A helical minibinder against an ArsR/SmtB family regulator

A tryptophan on a strand, wedged in sequence between a glutamine and an arginine, is the landmark of this site on an ArsR/SmtB family metalloregulator from Pelagibacterium. The surface continues across neighbouring helices and carries several basic side chains. Every structure and binding effect described here is computed, not measured.

The target sequence: MTEIGVIGANSVVSTQDRNSVIFTAISDPHRRAIVERLARNGPMTVGELSTPFAISAPAISRHLKVLEAAGVVRRTVDRQWRVCQLELAGLRQVRSWLETVLTAND

The starting 75-residue minibinder: SEETEKAMKEFISDAKLRLKEYKENPSQKTLDYLKNAIDWYEADADDNPDFKKAIEATKKEYKRLKKEFDAAQAQ

Folding the sequences together gives this model.
Amino acid sequence: MTEIGVIGANSVVSTQDRNSVIFTAISDPHRRAIVERLARNGPMTVGELSTPFAISAPAISRHLKVLEAAGVVRRTVDRQWRVCQLELAGLRQVRSWLETVLTAND
Amino acid sequence: SEETEKAMKEFISDAKLRLKEYKENPSQKTLDYLKNAIDWYEADADDNPDFKKAIEATKKEYKRLKKEFDAAQAQ
Repeated sequence: MTEIGVIGANSVVSTQDRNSVIFTAISDPHRRAIVERLARNGPMTVGELSTPFAISAPAISRHLKVLEAAGVVRRTVDRQWRVCQLELAGLRQVRSWLETVLTAND
Repeated sequence: SEETEKAMKEFISDAKLRLKEYKENPSQKTLDYLKNAIDWYEADADDNPDFKKAIEATKKEYKRLKKEFDAAQAQ
């Protein structure tokens, strides 16, 4: 039995796998900026998210799919609007893990 | 893929609804609803030629309607 290969290949360790998924999702600077904008402004459309960036609405749409697949954002329909909003549970889990590491020898 | 086919059906249904809403109530808001749908589904079409065709056809219609709407507002 190997340490890393077993975790990633044939058996799922849910907590570590979720942290990995979340870290991967927020590794990109544009995706971090999207998360920050959603945290500050609440639900936003693709059009609203694309306006301050030098990247296209299709590229923002692709970033949002990555964030959604990781459970960092959620797609909602507000009447006729498709908007994106944060899901905080995963980010709080990563924060909890960081706190454990940061305080291990305090 | 099955997820892509489902998304394509959703887009086509949504785009038809947004086009109908614009026809019933021409406004910047109803145009923006159509644009919102296009923008949202665009990445889902990346690897599906039929879905890309649907997106592009809808974009062409959006541009035509936007031009008509803007011209009417300038009067």

The binder docks mainly through helix 2, which runs from the target's Trp81 and Arg82 to its Arg62 and Lys65, while helix 1 approaches Arg82. Each step makes one substitution in the template, meaning the best binder so far.

In our computational screen, Arg18Phe is predicted to strengthen binding. The arginine on helix 1 sits close to the target's Arg82, like charge against like charge, whereas phenylalanine packs against both Gln80 and Arg82, probably replacing repulsion with a useful surface. The binder's Trp40 also gains a backbone hydrogen bond to the target's Arg75, though its Tyr41 leaves Arg82. Phe18 enters the template.

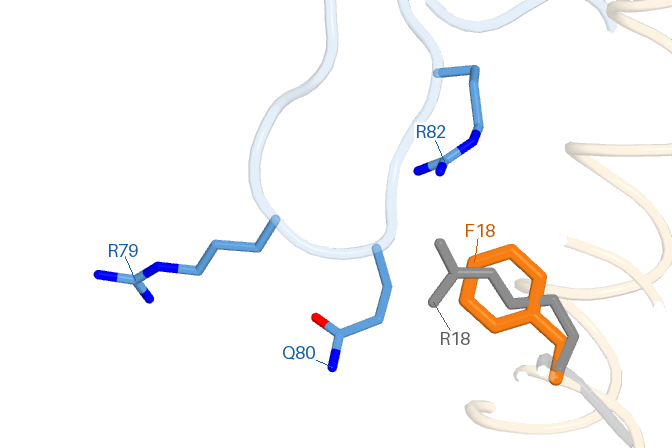
Arg18Phe, with the old side chain in gray, the new one in orange and the target's Arg79, Gln80 and Arg82 in blue. Dashes in these pictures mark polar contacts in a single prediction; the discussion ignores those that don't recur across predictions.

The model says Phe18Glu weakens the interface. Glutamate forms a salt bridge with the target's Arg82 but gives up the ring's packing, which is apparently worth more than an ion pair here. Phe18 stays.

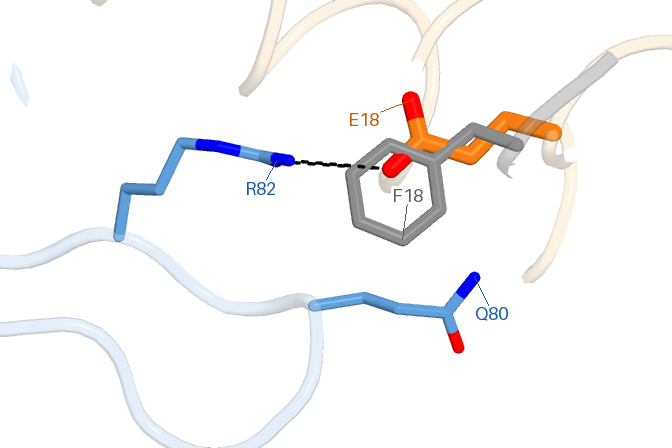
Phe18Glu beside the target's Gln80 and Arg82.

In terms of predicted binding, Tyr33Phe improves on the template and is carried forward. Either ring lies against the target's Gln80 and Trp81 from helix 2. The hydroxyl may be costly to shield from water, but the unchanged contacts do not settle that.

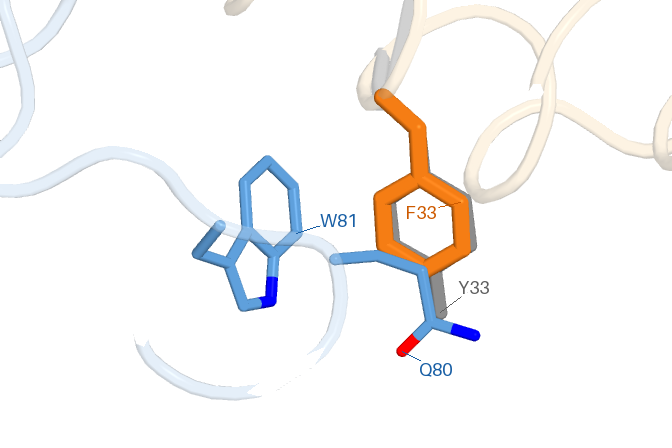
Tyr33Phe with the target's Gln80 and Trp81.

The bottom line on Glu42Gln is poorer predicted binding. Both side chains rest on the target's Pro58, while farther away the binder's Phe18 loses touch with Arg82. Removing a negative charge may be unhelpful against so basic a site, and Glu42 stays.

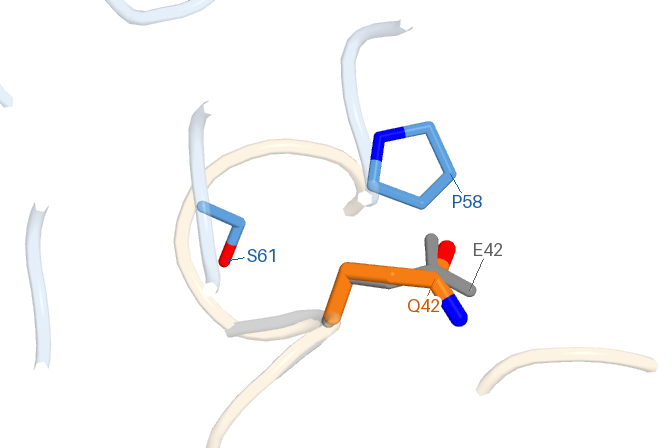
Glu42Gln near the target's Pro58 and Ser61.

Our screen predicts that Glu21Tyr weakens binding severely, so it is dropped. This helix 1 position only grazes the target's Gln80 with either side chain, and the contacts do not explain so large an effect.

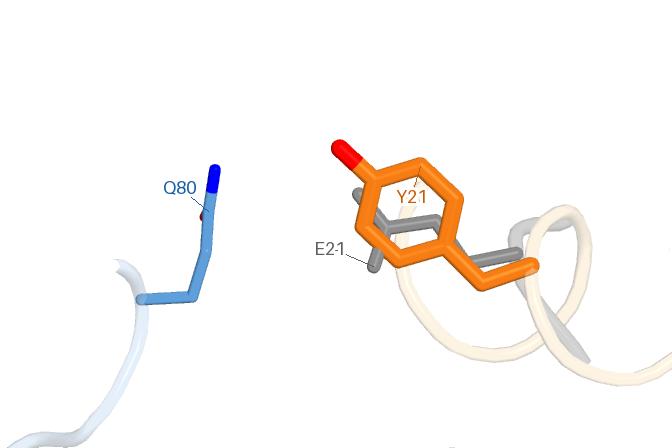
Glu21Tyr and the target's Gln80.

According to the model, Trp40Tyr strengthens the interface. In the middle of helix 2, tryptophan lies against the target's Arg75, Arg82, Val83 and Cys84. Tyrosine keeps the packing on the arginines and the backbone hydrogen bond to Arg75, while releasing Val83 and Cys84. The smaller ring may simply fit more comfortably, and it joins the template.

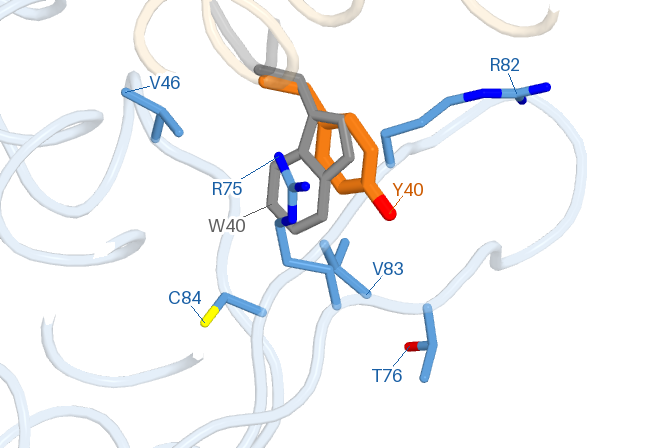
Trp40Tyr among the target's Val46, Arg75, Thr76, Arg82, Val83 and Cys84.

For modelled binding, Leu17Lys is neither a gain nor a loss. The helix 1 leucine has no lasting contact, and lysine merely brushes the target's Gln80. The binder's Asp44 adds packing against Lys65 while its Phe18 slips off Arg82, shifts that may cancel. The template keeps Leu17.

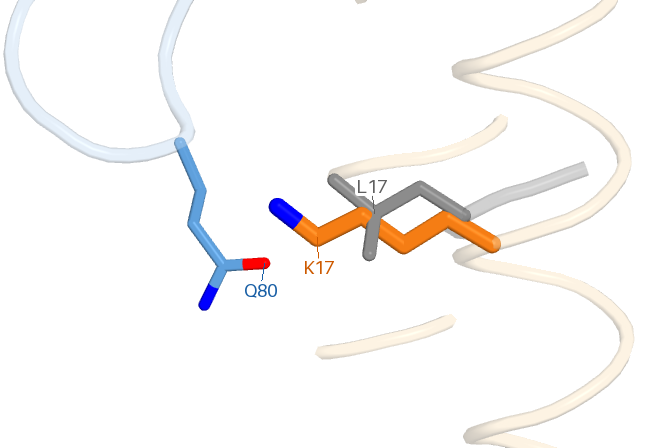
Leu17Lys near the target's Gln80.

The verdict on Phe69Tyr is that predicted binding is essentially unaffected. Neither ring on helix 3 engages the target consistently, so the added hydroxyl has little to offer and is not retained.

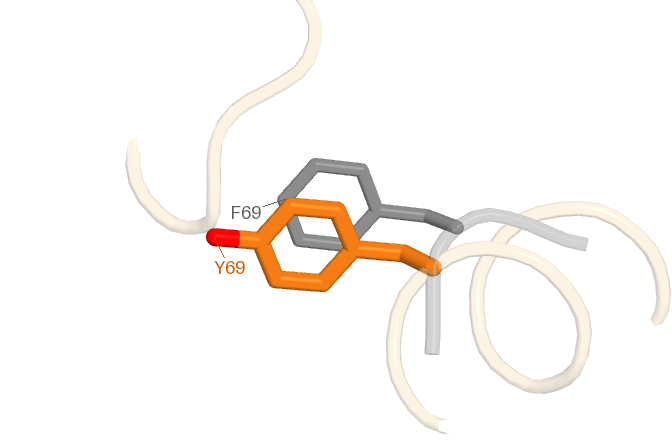
Phe69Tyr, with no target residue close enough to be drawn.

In the screen, Asn36His is predicted to weaken binding drastically. The asparagine on helix 2 nestles against the target's Trp81 and Arg82 and hydrogen-bonds to the Arg82 backbone. With histidine, the binder can no longer be placed reliably. A backbone partner demands precise geometry, which the bulkier ring probably cannot supply, so Asn36 stays.

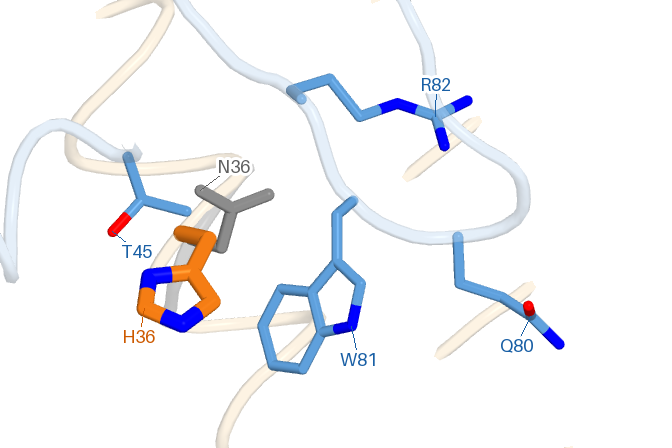
Asn36His laid onto the earlier design's pose, with the target's Thr45, Gln80, Trp81 and Arg82.

The model has Ala43Phe weakening the interface. Alanine sits against the target's Ser61, Arg62 and Lys65, with a backbone hydrogen bond to Ser61. Phenylalanine touches the same residues but loses that bond, along with the packing of binder Asp39 on Ala57 and the salt bridge from binder Asp46 to Arg62. The ring likely props the helices apart, and the template keeps alanine.

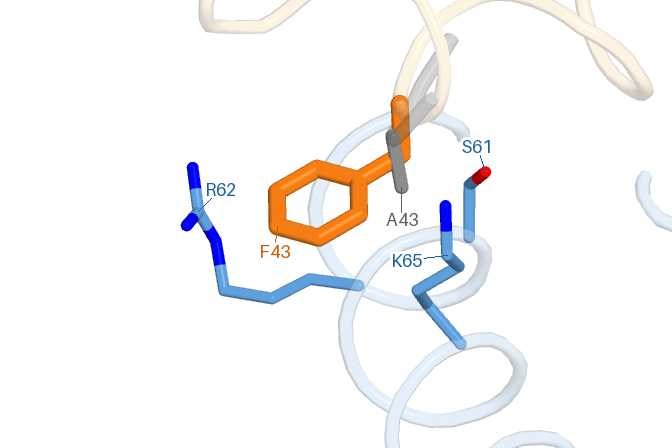
Ala43Phe against the target's Ser61, Arg62 and Lys65.

In terms of expected binding, Asp44Glu falls behind the template. Aspartate, late in helix 2, forms salt bridges to the target's Lys65 and Arg75. The longer glutamate holds only Arg75 and approaches the target's Glu68, a like charge. A new backbone hydrogen bond from binder Ala43 to Lys65 apparently does not compensate, so Asp44 remains.

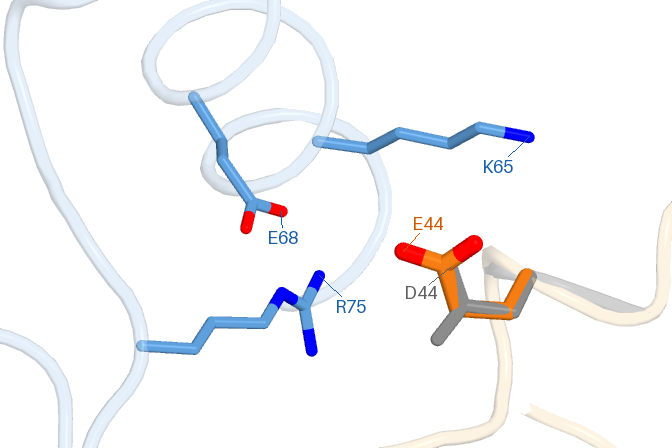
Asp44Glu with the target's Lys65, Glu68 and Arg75.

The upshot of Lys52Leu is about the same predicted binding. Neither residue at this helix 3 position stays in contact with the target, and the template is unchanged.

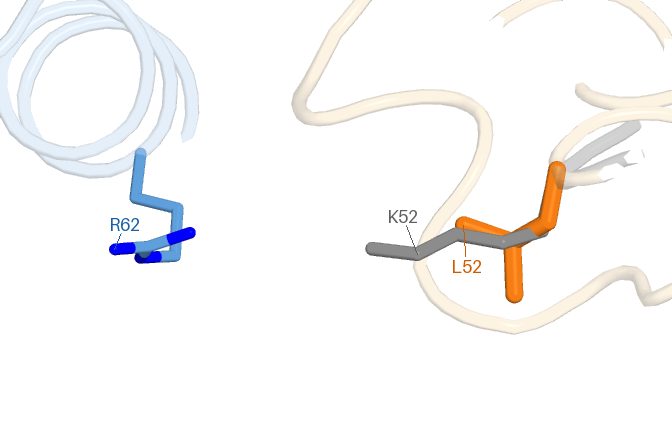
Lys52Leu and the target's Arg62.

Our screen predicts that Asp44Asn weakens binding sharply, and it is discarded. Asparagine has aspartate's size but no charge for the salt bridges to the target's Lys65 and Arg75, and no dependable docking emerges. Together with the glutamate result, this suggests that both charge and reach matter.

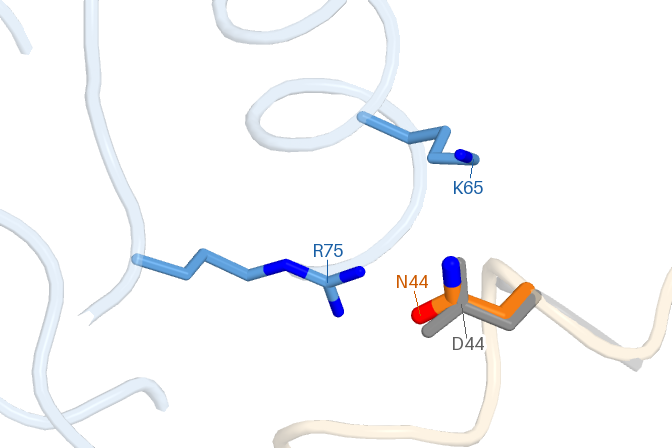
Asp44Asn laid onto the earlier design's pose, beside the target's Lys65 and Arg75.

The model says Phe18Arg, which restores the starting residue, weakens the interface. Arginine still touches the target's Gln80 but does not pack on Arg82, and binder Asp39 loses its contact with Ala57. This again points to the value of a ring against Arg82, and Phe18 stays.

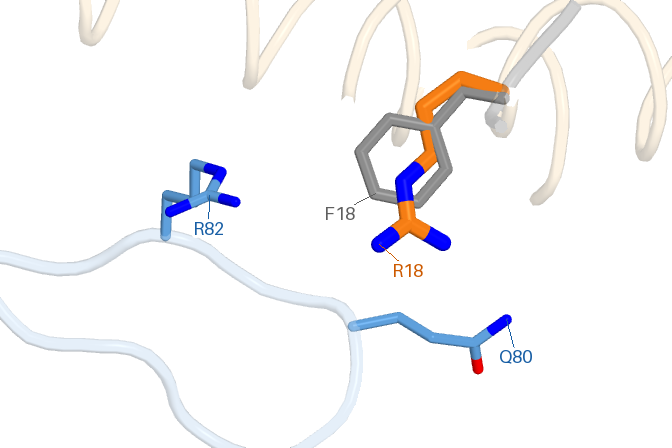
Phe18Arg beside the target's Gln80 and Arg82.

For predicted binding, Glu21Met is a long way below the template. Glutamate scarcely reaches the target's Gln80, yet with methionine the binder's placement becomes uncertain. Both replacements tried here remove a negative charge, so longer-range electrostatics or the binder's own stability could be involved, though the contacts show neither. Glu21 is kept.

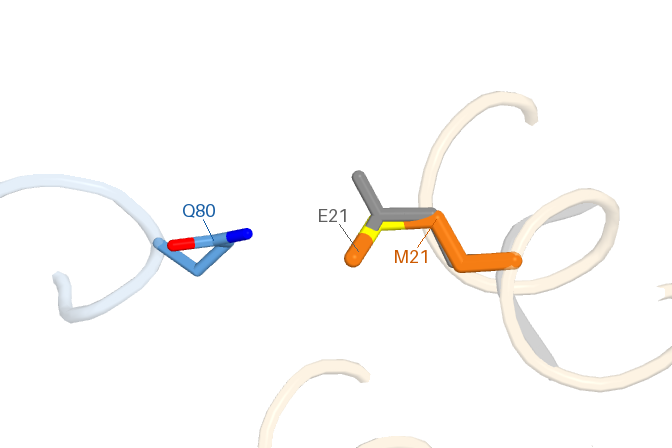
Glu21Met laid onto the earlier design's pose, with the target's Gln80.

The bottom line on Tyr40Asn is far poorer predicted binding. Tyrosine spans the target's Arg75 and Arg82, whereas the asparagine variant has no trustworthy bound arrangement. Shrinking this side chain seems helpful only while an aromatic face remains for the arginines, so Tyr40 stays.

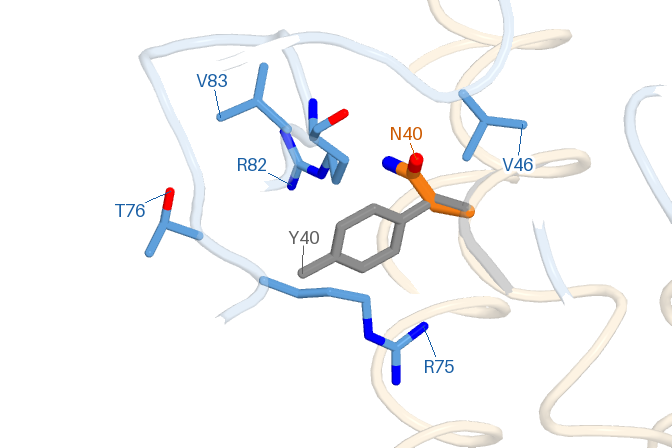
Tyr40Asn laid onto the earlier design's pose, among the target's Val46, Arg75, Thr76, Arg82 and Val83.

In our screen, Glu42Val is predicted to weaken binding. Glutamate now touches the target's Pro58 and Ser61, while the short, branched valine reaches only Pro58. Since glutamine also fares worse, the charge probably matters as well as the length, and Glu42 remains.

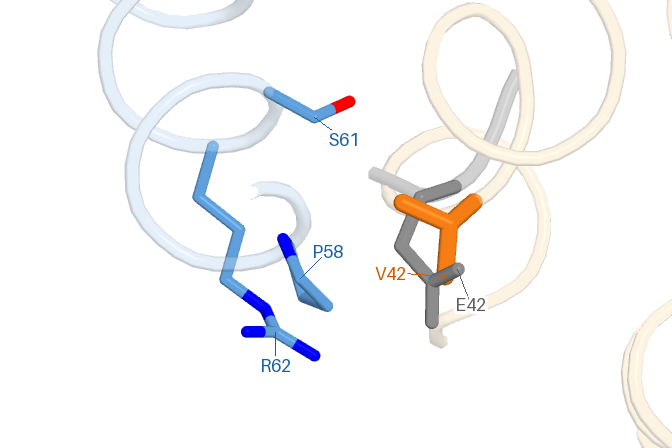
Glu42Val near the target's Pro58, Ser61 and Arg62.

By the model's account, Asp32Phe greatly weakens the interface and is not kept. Aspartate, early in helix 2, lies against the target's Trp81. Phenylalanine keeps that contact and adds Thr45, but the binder's Asn36 loses its packing on Trp81. The ring may crowd that important neighbour, and the lost charge may contribute too.

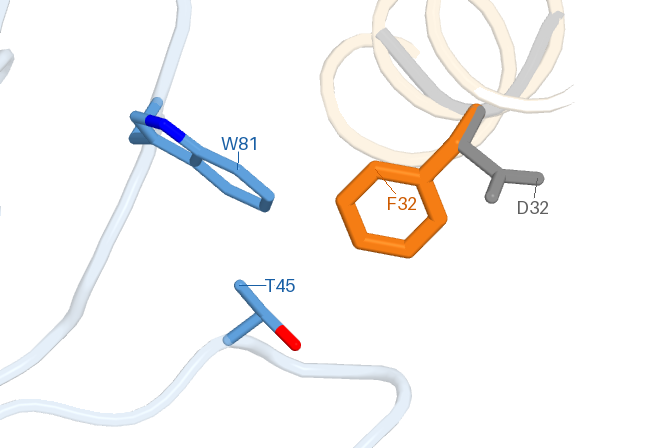
Asp32Phe with the target's Thr45 and Trp81.

The best design overall carries Arg18Phe, Tyr33Phe and Trp40Tyr. It is predicted to bind far better than the start, with a confidently modelled interface.

Its sequence: SEETEKAMKEFISDAKLFLKEYKENPSQKTLDFLKNAIDYYEADADDNPDFKKAIEATKKEYKRLKKEFDAAQAQ

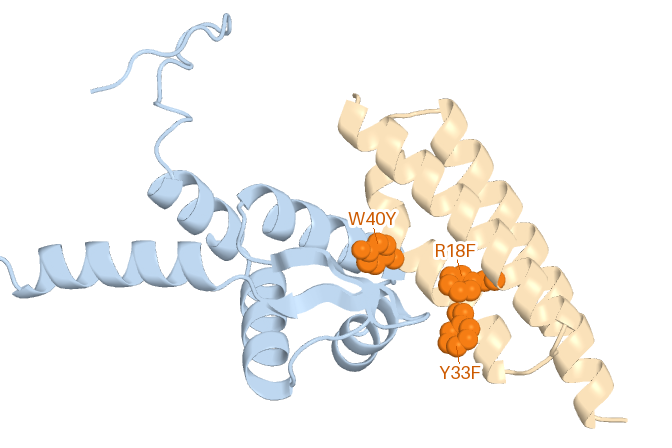
The final complex, with the target in pale blue, the binder in pale orange and the side chains that differ from the start as orange spheres.

Against this target, the predictions favor aromatic rings of moderate size along the strands and adjoining loop: binder Phe18 on Gln80 and Arg82, Phe33 on Gln80 and Trp81, and Tyr40 on Arg75 and Arg82. They favor the compact Asn36 for the bond to the target's Arg82 backbone, a small Ala43 against its Ser61 helix, and a short, charged Asp44 between its Lys65 and Arg75. Binder Asp14 and Asp46 pair with the target's Arg82 and Arg62, and Asp39 meets its Val46, Ala57 and Ser61, although these positions go untested.

The predictions also favor keeping the binder's acids at 21, 32 and 42, even where direct contact is slight. The things to avoid are a charged residue at 18, added bulk at 32, 36 or 43, a small polar residue at 40, and a longer or neutral side chain at 44. The substitutions tried at the peripheral positions 17, 52 and 69 make little predicted difference.